# Mutating a nanobody against a bacterial acyl-CoA hydrolase

The starting design is a 123-residue nanobody that sits across strands and a neighbouring loop of its target, a bacterial acyl-CoA hydrolase (possibly just one domain of it). All structures and binding effects here are computed, not measured, and may be mistaken.

Target: MQQELDSKTMQHHKLVLPEHMNHQGSLFGGYLLMWIDEVAYMTANLHFPGHRFVTIALDNVEFKHRIECGEIICFLALLEKQGNTSLTYRISVTGTREQSDKLLFETRVSFVSVDDKGKKVLLKI

Starting nanobody: QVKLEESGGGSVQAGGSLRLSCAASGHTYGILSMGWFRQVPGKEREGVARIRLYPSSIWYADSVRDRFTISQDNAKNTVYLQMNSLKLEDTAIYYCTLRRLFPSSDDEDGRVWGQGTQVTVSS

In silico complex, binder last:
């Protein structure tokens, strides 16, 4: 389990701070999505160095669980699909409290590799 | 699909020991946690012990702390529950469970359950 995850995934943690709260006192969804895109982007660049990636989609986005101030949340990014010029990562967000193994959020982030002019570039193995 | 196969249940006298095993098979990558719940008929299912990744941690219910030990095979998809100093109140159906990081469309929270194994402690 751990060994398989370590070979194909990237782990990142974030402390949820008071500045991240919406008007109802839980994590604003926009921050969560921004962090997801950042984690996926970093993972793509580490897996495929030397490429310029552009985010083209997040799919699907459903906010089913509240995330509270003071939580430390864990992001995992797994490469799900590699096309000729594109990558799709699955992103999971979990809570880190000892008694919880709750899956807080999951989505897919898709990238395209491009040159300086925005034209698609083939991915190198 | 992932499947859980429990073994090691049975009958034992109070003060005795049993070891439960749970092997996951099928599509097993992306496991966040594996562990054990138990249920006495007529009562709600309660957590017993859990191994979790990210961060790595082990959790025990207060009622079993210091008597039960959860462990895992390094190759991976098997979790064990060593139950020592068993008491009458430990009699229950014990369910292995896991949670996945990447659930299927039909399993929104990623949790999978075994069929359960009976543990009976007698005086």
């Amino acid at each position: 389990m751990q060994q398989e995850l370590d070979s194909k995934t990237m782990q990142h943690h974030k402390l949820v701070l008071p500045e991240h709260m919406n008007h109802q006192g839980s994590l604003f969804g926009g921050y969560l999505l921004m962090w997801i895109d950042e984690v996926a982007y970093m993972t793509a660049n580490l897996h495929f160095p030397g490429h310029r990636f552009v985010t083209i989609a997040l799919d699907n986005v459903e906010f089913k669980h509240r995330i509270e101030c003071g939580e430390i949340i864990c992001f995992l990014a797994l490469l799900e699909k590699q096309g000729n010029t594109s990558l799709t990562y699955r992103i999971s967000v979990t809570g880190t409290r000892e008694q919880s193994d709750k899956l807080l959020f999951e989505t897919r982030v898709s990238f395209v590799s491009v040159d300086d002019k925005g034209k698609k570039v083939l991915l190198k193995i | 699909q992932v499947k859980l196969e429990e073994s090691g249940g049975g009958s034992v006298q109070a003060g005795g020991s049993l070891r439960l095993s749970c092997a996951a098979s099928g599509h097993t990558y992306g496991i966040l946690s594996m562990g054990w719940f138990r249920q006495v008929p007529g009562k709600e299912r309660e957590g017993v012990a859990r191994i979790r990744l990210y961060p790595s941690s082990i959790w025990y219910a207060d009622s079993v702390r210091d008597r039960f030990t959860i462990s895992q095979d390094n190759a991976k998809n098997t979790v064990y529950l060593q139950m020592n100093s068993l008491k009458l109140e430990d009699t229950a159906i014990y369910y292995c469970t896991l949670r996945r990081l990447f659930p299927s469309s039909d399993d929104e929270d990623g949790r999978v359950w075994g069929q359960g194994t009976q543990v009976t402690v007698s005086s």

Numbering is sequential along each chain, not by an antibody scheme. The nanobody's CDR3 lays Leu101 and Phe102 on the target's strands around Ser92, while Arg99 and Arg111 form salt bridges with target Asp101. CDR2 reaches the loop leading to that aspartate, and CDR1 touches both the aspartate and the target's N-terminus. Each candidate is compared with the baseline, the best design so far.

## R111Y

Basically, R111Y pushes predicted binding downward. Arg111 in CDR3 pairs with target Asp101, and the tyrosine candidate has no dependable pose. A neutral ring cannot form that salt bridge, which probably explains the loss.

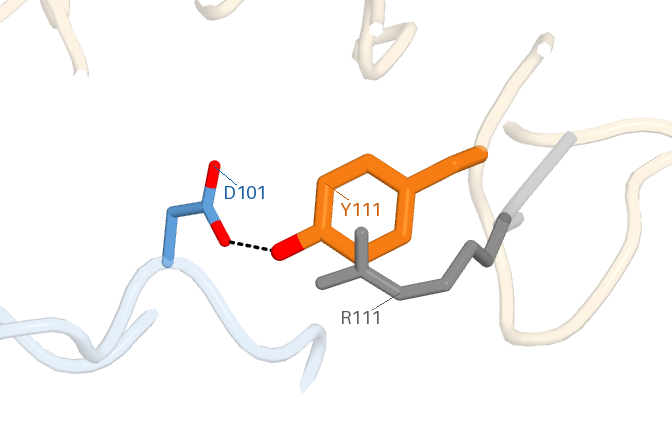
R111Y beside target Asp101, with the old side chain gray, the new one orange and the target blue. Each close-up shows one of several predicted models, with close polar atoms joined by dashes; the text follows the consensus of the predictions, so the two can differ.

## D106W

D106W against the baseline: the predicted advantage goes to the baseline. Asp106 in CDR3 has no consistent target contact, and with tryptophan the complex cannot be placed reliably. The contacts don't explain this one.

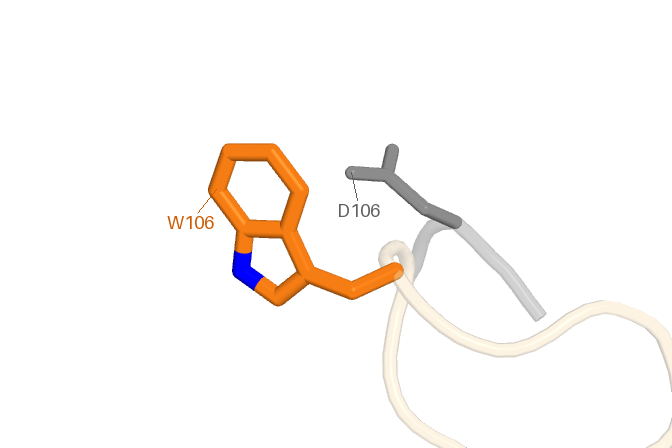
D106W, with no target residue near enough to draw.

## Y54F

With Y54F, recognition of the target is expected to deteriorate. Tyr54 in CDR2 hydrogen-bonds to target Asp6 and rests against Leu76, whereas phenylalanine leaves the pose uncertain. Perhaps a ring this bulky needs its polar anchor to sit well here.

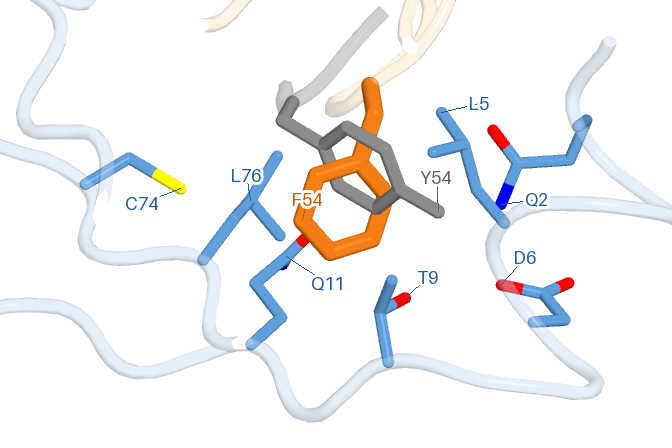
Y54F laid onto the earlier pose, near target Asp6, Gln11 and Leu76.

## F102L + E108Y

Together, F102L + E108Y lower predicted binding. In CDR3, Phe102 covers target Leu78, Arg90 and Ser92, while Glu108 only grazes Lys64. No clear pose emerges. Losing the ring looks costly, but the pair doesn't separate the two effects.

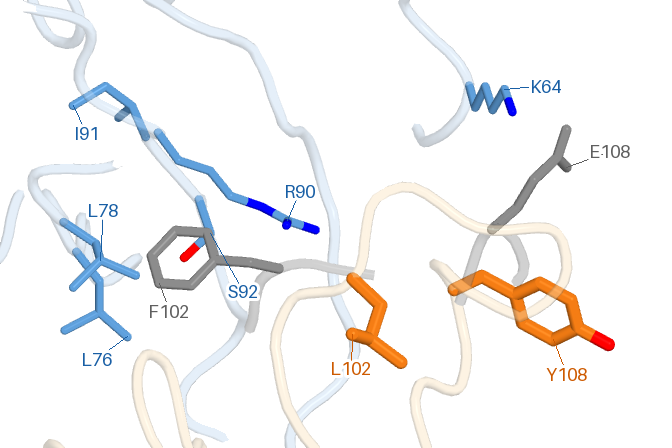
F102L + E108Y with target Lys64, Leu78, Arg90 and Ser92.

## I31V + R52E

For I31V + R52E, the computed comparison favors the baseline. Ile31 in CDR1 touches target Met1, and Arg52 in CDR2 hydrogen-bonds to target Thr94 and the backbone of Gly95 and Ser100. The candidate's placement is unresolved. Glutamate cannot donate those bonds and brings negative charge near target Asp101, making it the likelier culprit.

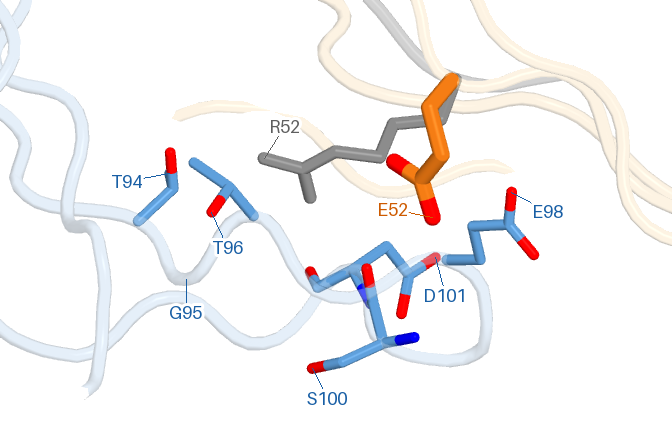
R52E laid onto the earlier pose, near target Thr94, Gly95, Ser100 and Asp101.

## G30A + W59F

Under G30A + W59F, predicted recognition stays about the same, so the baseline stands. Ala30 in CDR1 brushes target Gln2 as well as Leu5, while the smaller ring at CDR2 position 59 keeps only slight contact with target Gln99. Nanobody Pro55 gains target Cys74, and Met34, Leu53 and Gln72 leave target Met1. These changes may be minor, or may cancel.

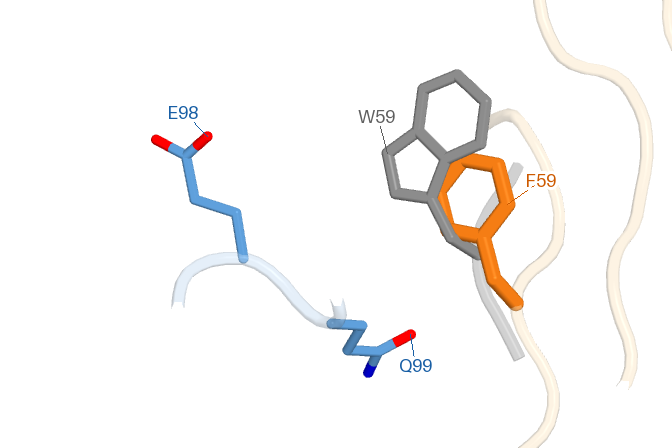
W59F beside target Glu98 and Gln99.

## F102L

On its own, F102L pushes predicted binding down. The ring's contacts with target Leu78, Arg90 and Ser92 give way to an uncertain pose. Leucine is hydrophobic too, so this stretch of strand seems to need a broad, flat side chain.

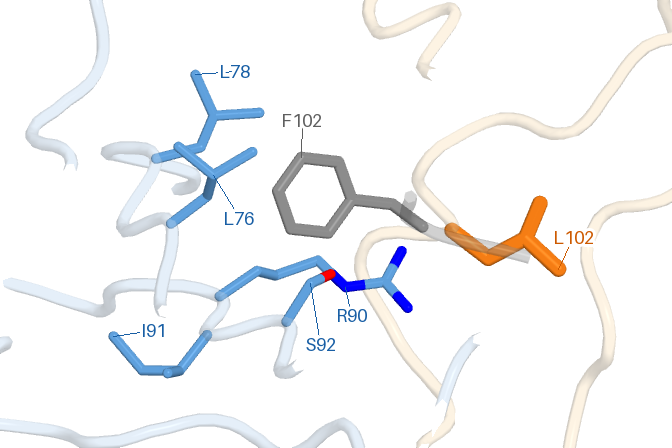
F102L laid onto the earlier pose, over target Leu78, Arg90 and Ser92.

## L53G

L53G loses to the baseline in predicted binding. Leu53 in CDR2 lies against target Met1, and the glycine version finds no convincing placement. Glycine removes that nonpolar contact and may also loosen the loop.

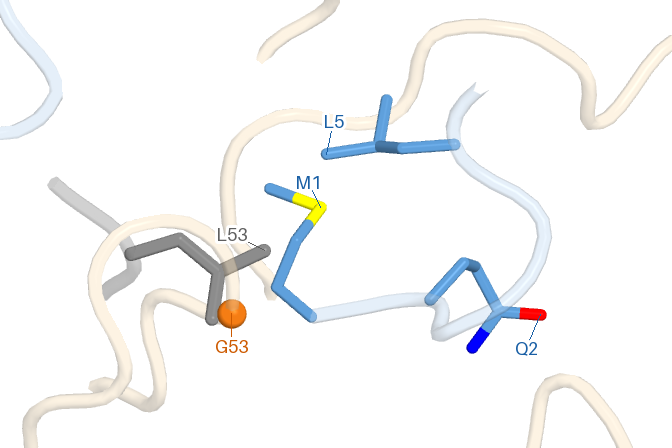
L53G near target Met1, Gln2 and Leu5.

## G30N + Y54V

With G30N + Y54V, recognition is expected to improve, and this becomes the baseline. The pose shifts. Val54 gives up tyrosine's hydrogen bond and nestles against target Leu5, Asp6, Thr9 and Gln11, while Asn30 only skims Gln2, Leu5 and Leu78.

Nanobody Arg50 gains a salt bridge to target Asp101 and a hydrogen bond to Ser100, although Ser33 lets go of that aspartate. The hydroxyl at position 54 is evidently dispensable here. A compact side chain may allow closer seating than a ring, but neither mutation is tested alone.

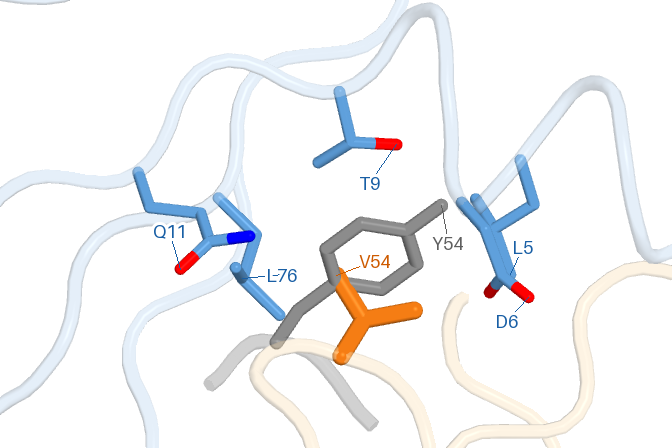
Y54V near target Leu5, Asp6, Thr9 and Gln11, with the old binder laid onto the new pose.

## V54A + L101V

V54A + L101V send predicted binding sharply downward. Val54 fits against the target around Leu5 and Gln11, and Leu101 meets target Leu76 and Ser92, with a backbone hydrogen bond to the serine. The candidate has no trustworthy pose. Shortening both side chains plausibly leaves gaps at the interface.

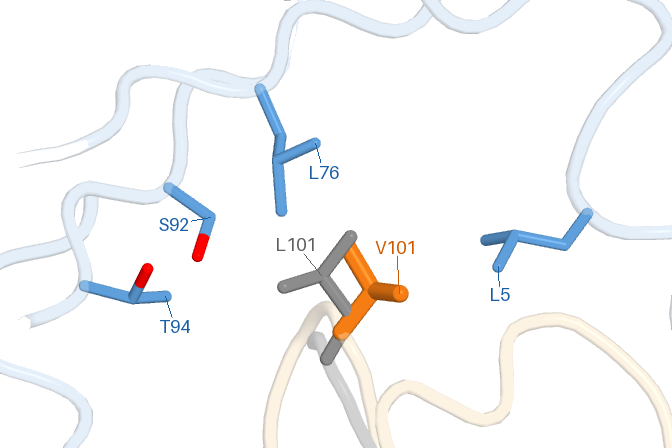
L101V with target Leu5, Leu76, Ser92 and Thr94.

## R50I + D106W

R50I + D106W beat the baseline in predicted binding, and both carry forward. In CDR2, Ile50 trades arginine's salt bridge to target Asp101 and hydrogen bonds to Glu98 and Ser100 for contact with Gln99. Nanobody Ser33 regains its bond to the aspartate and Trp59 returns to target Gln99, though Leu101 loses some contact with target Ser92.

Trp106 has no persistent partner in this model. Removing the arginine may relieve crowding around the target loop. Still, D106W fares worse alone on the starting design, so its effect may depend on context, and the credit can't be divided.

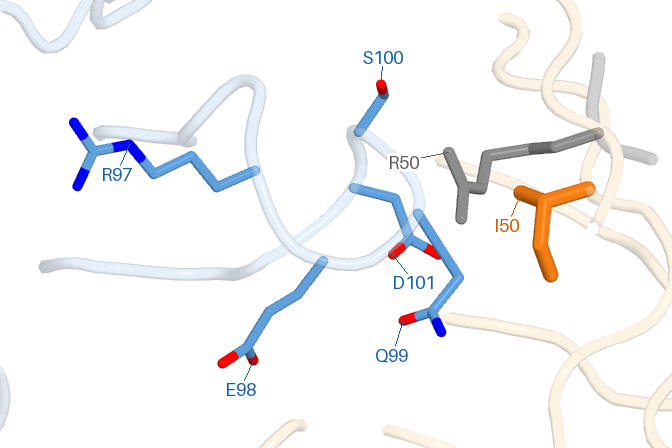
R50I beside target Glu98, Gln99, Ser100 and Asp101.

## W59F + F102H

Make W59F + F102H, and predicted recognition deteriorates. Phe59 moves from target Gln99 to Arg97 and Glu98. Phe102's spread over target Leu78, Arg90, Ile91, Ser92 and Glu106 shrinks, with histidine, to a backbone hydrogen bond to Arg90. Nanobody Arg99 also loses its salt bridge. Since W59F appears in an earlier tie, the smaller, more polar histidine is the stronger suspect.

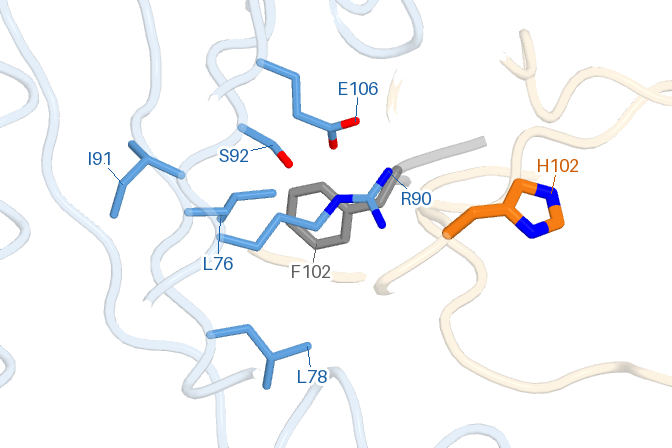
F102H over target Leu78, Arg90, Ile91, Ser92 and Glu106.

## L32S + F102L

Predicted binding falls steeply with L32S + F102L. Leu32 in CDR1 leans on target Asp101 and Phe102 covers the strands, but the candidate cannot be positioned with confidence. This agrees with F102L alone, and a small polar serine may add to the damage.

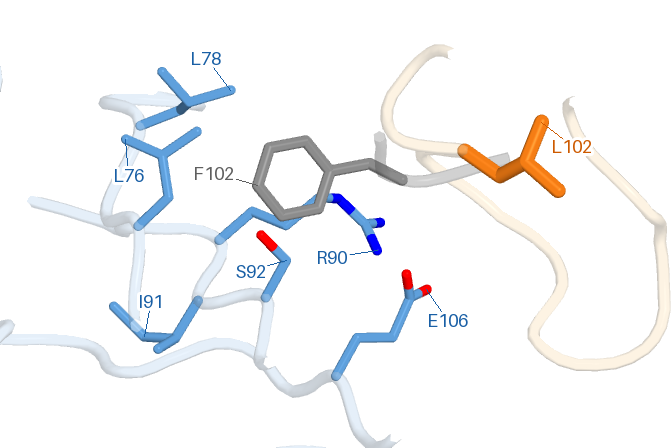
F102L with target Leu78, Arg90, Ile91, Ser92 and Glu106.

## R100H

R100H wins the computed comparison and becomes the baseline. Both arginine and histidine at this CDR3 position merely brush target Leu103. Next door, nanobody Leu101 recovers its packing and backbone hydrogen bond with target Ser92, and Ile31 picks up target Met1, while Arg99 loses some packing with target Asp101 and Leu103. The benefit is probably indirect, through how CDR3 settles.

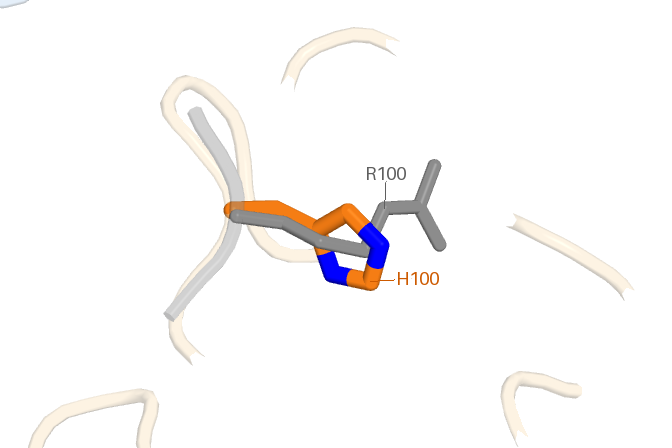
R100H, with no target residue within drawing range.

## L32V + I50P

With L32V + I50P, recognition is expected to deteriorate badly. Leu32 now touches target Thr94, and Ile50 meets target Gln99 and Asp101. The candidate yields no reliable pose. Valine has less reach, and proline may distort the nanobody strand leading into CDR2, so either could be responsible.

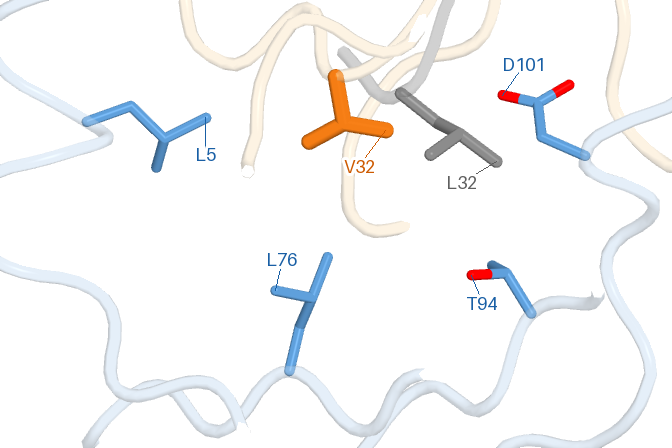
L32V with target Leu5, Leu76, Thr94 and Asp101.

## R52Q + D109E

R52Q + D109E drive predicted binding far lower. Arg52 still bonds to target Thr94, Gly95 and Ser100, and Asp109 in CDR3 hydrogen-bonds to target His65. The candidate's pose is indeterminate. Glutamine lacks arginine's reach and charge, which fits the R52E result, though the longer Glu109 could also be at fault.

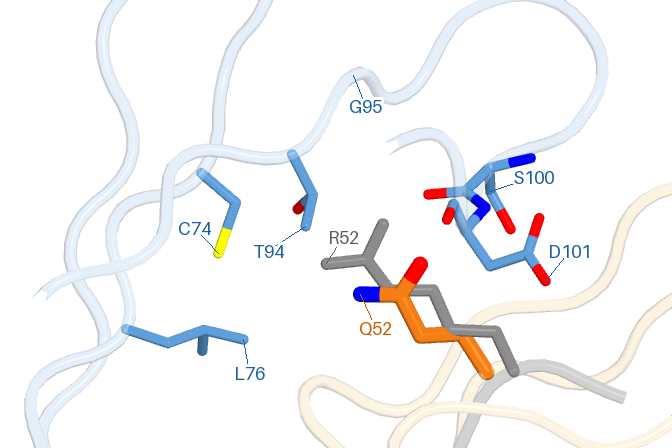
R52Q near target Thr94, Gly95, Ser100 and Asp101.

## What this target wants

The best design carries G30N + R50I + Y54V + R100H + D106W. Its predicted binding is far better than the start's, with moderate confidence in the interface.

Final nanobody: QVKLEESGGGSVQAGGSLRLSCAASGHTYNILSMGWFRQVPGKEREGVAIIRLVPSSIWYADSVRDRFTISQDNAKNTVYLQMNSLKLEDTAIYYCTLRHLFPSSWDEDGRVWGQGTQVTVSS

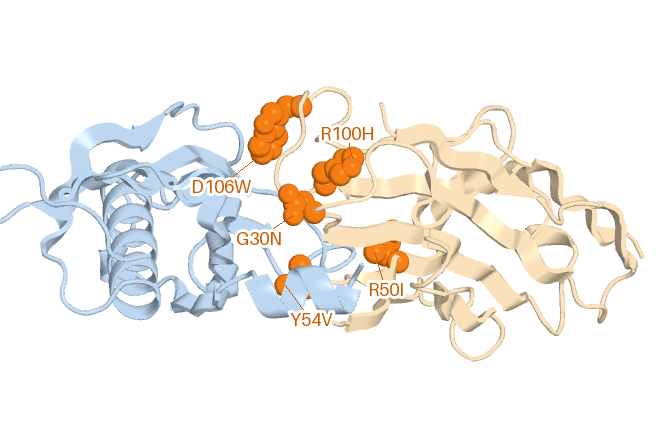
The final complex, target pale blue and nanobody pale orange, with mutated side chains as orange spheres.

On the target's strands, the predictions favor nonpolar cover: nanobody Phe102 over Leu78 and Arg90 through Ser92, with Leu101 against Leu76 and Ser92. Nearby, they favor Leu53 against target Met1 and a compact Val54 against target Gln11 and Leu76. Trp106 ends up touching target Lys64, Leu103, Phe105 and Glu106, though its own contribution is unproven.

At the target loop, they favor hydrogen-bond donors and well-placed positive charge: nanobody Arg52 for Thr94 and the loop backbone, and Ser33, Arg99 and Arg111 for Asp101. Not every salt bridge is needed, since the best design has a nonpolar Ile50, beside target Gln99, in place of arginine. It also keeps Leu32 against target Thr94 and prefers histidine to arginine at position 100.

The clearest things to avoid, each predicted to hurt alone, are leucine at 102, glycine at 53, phenylalanine at 54 and tyrosine at 111. Replacing Arg52, shrinking Leu32, Val54 or Leu101, and putting proline at 50 also look unfavorable, but that evidence comes only from paired mutations.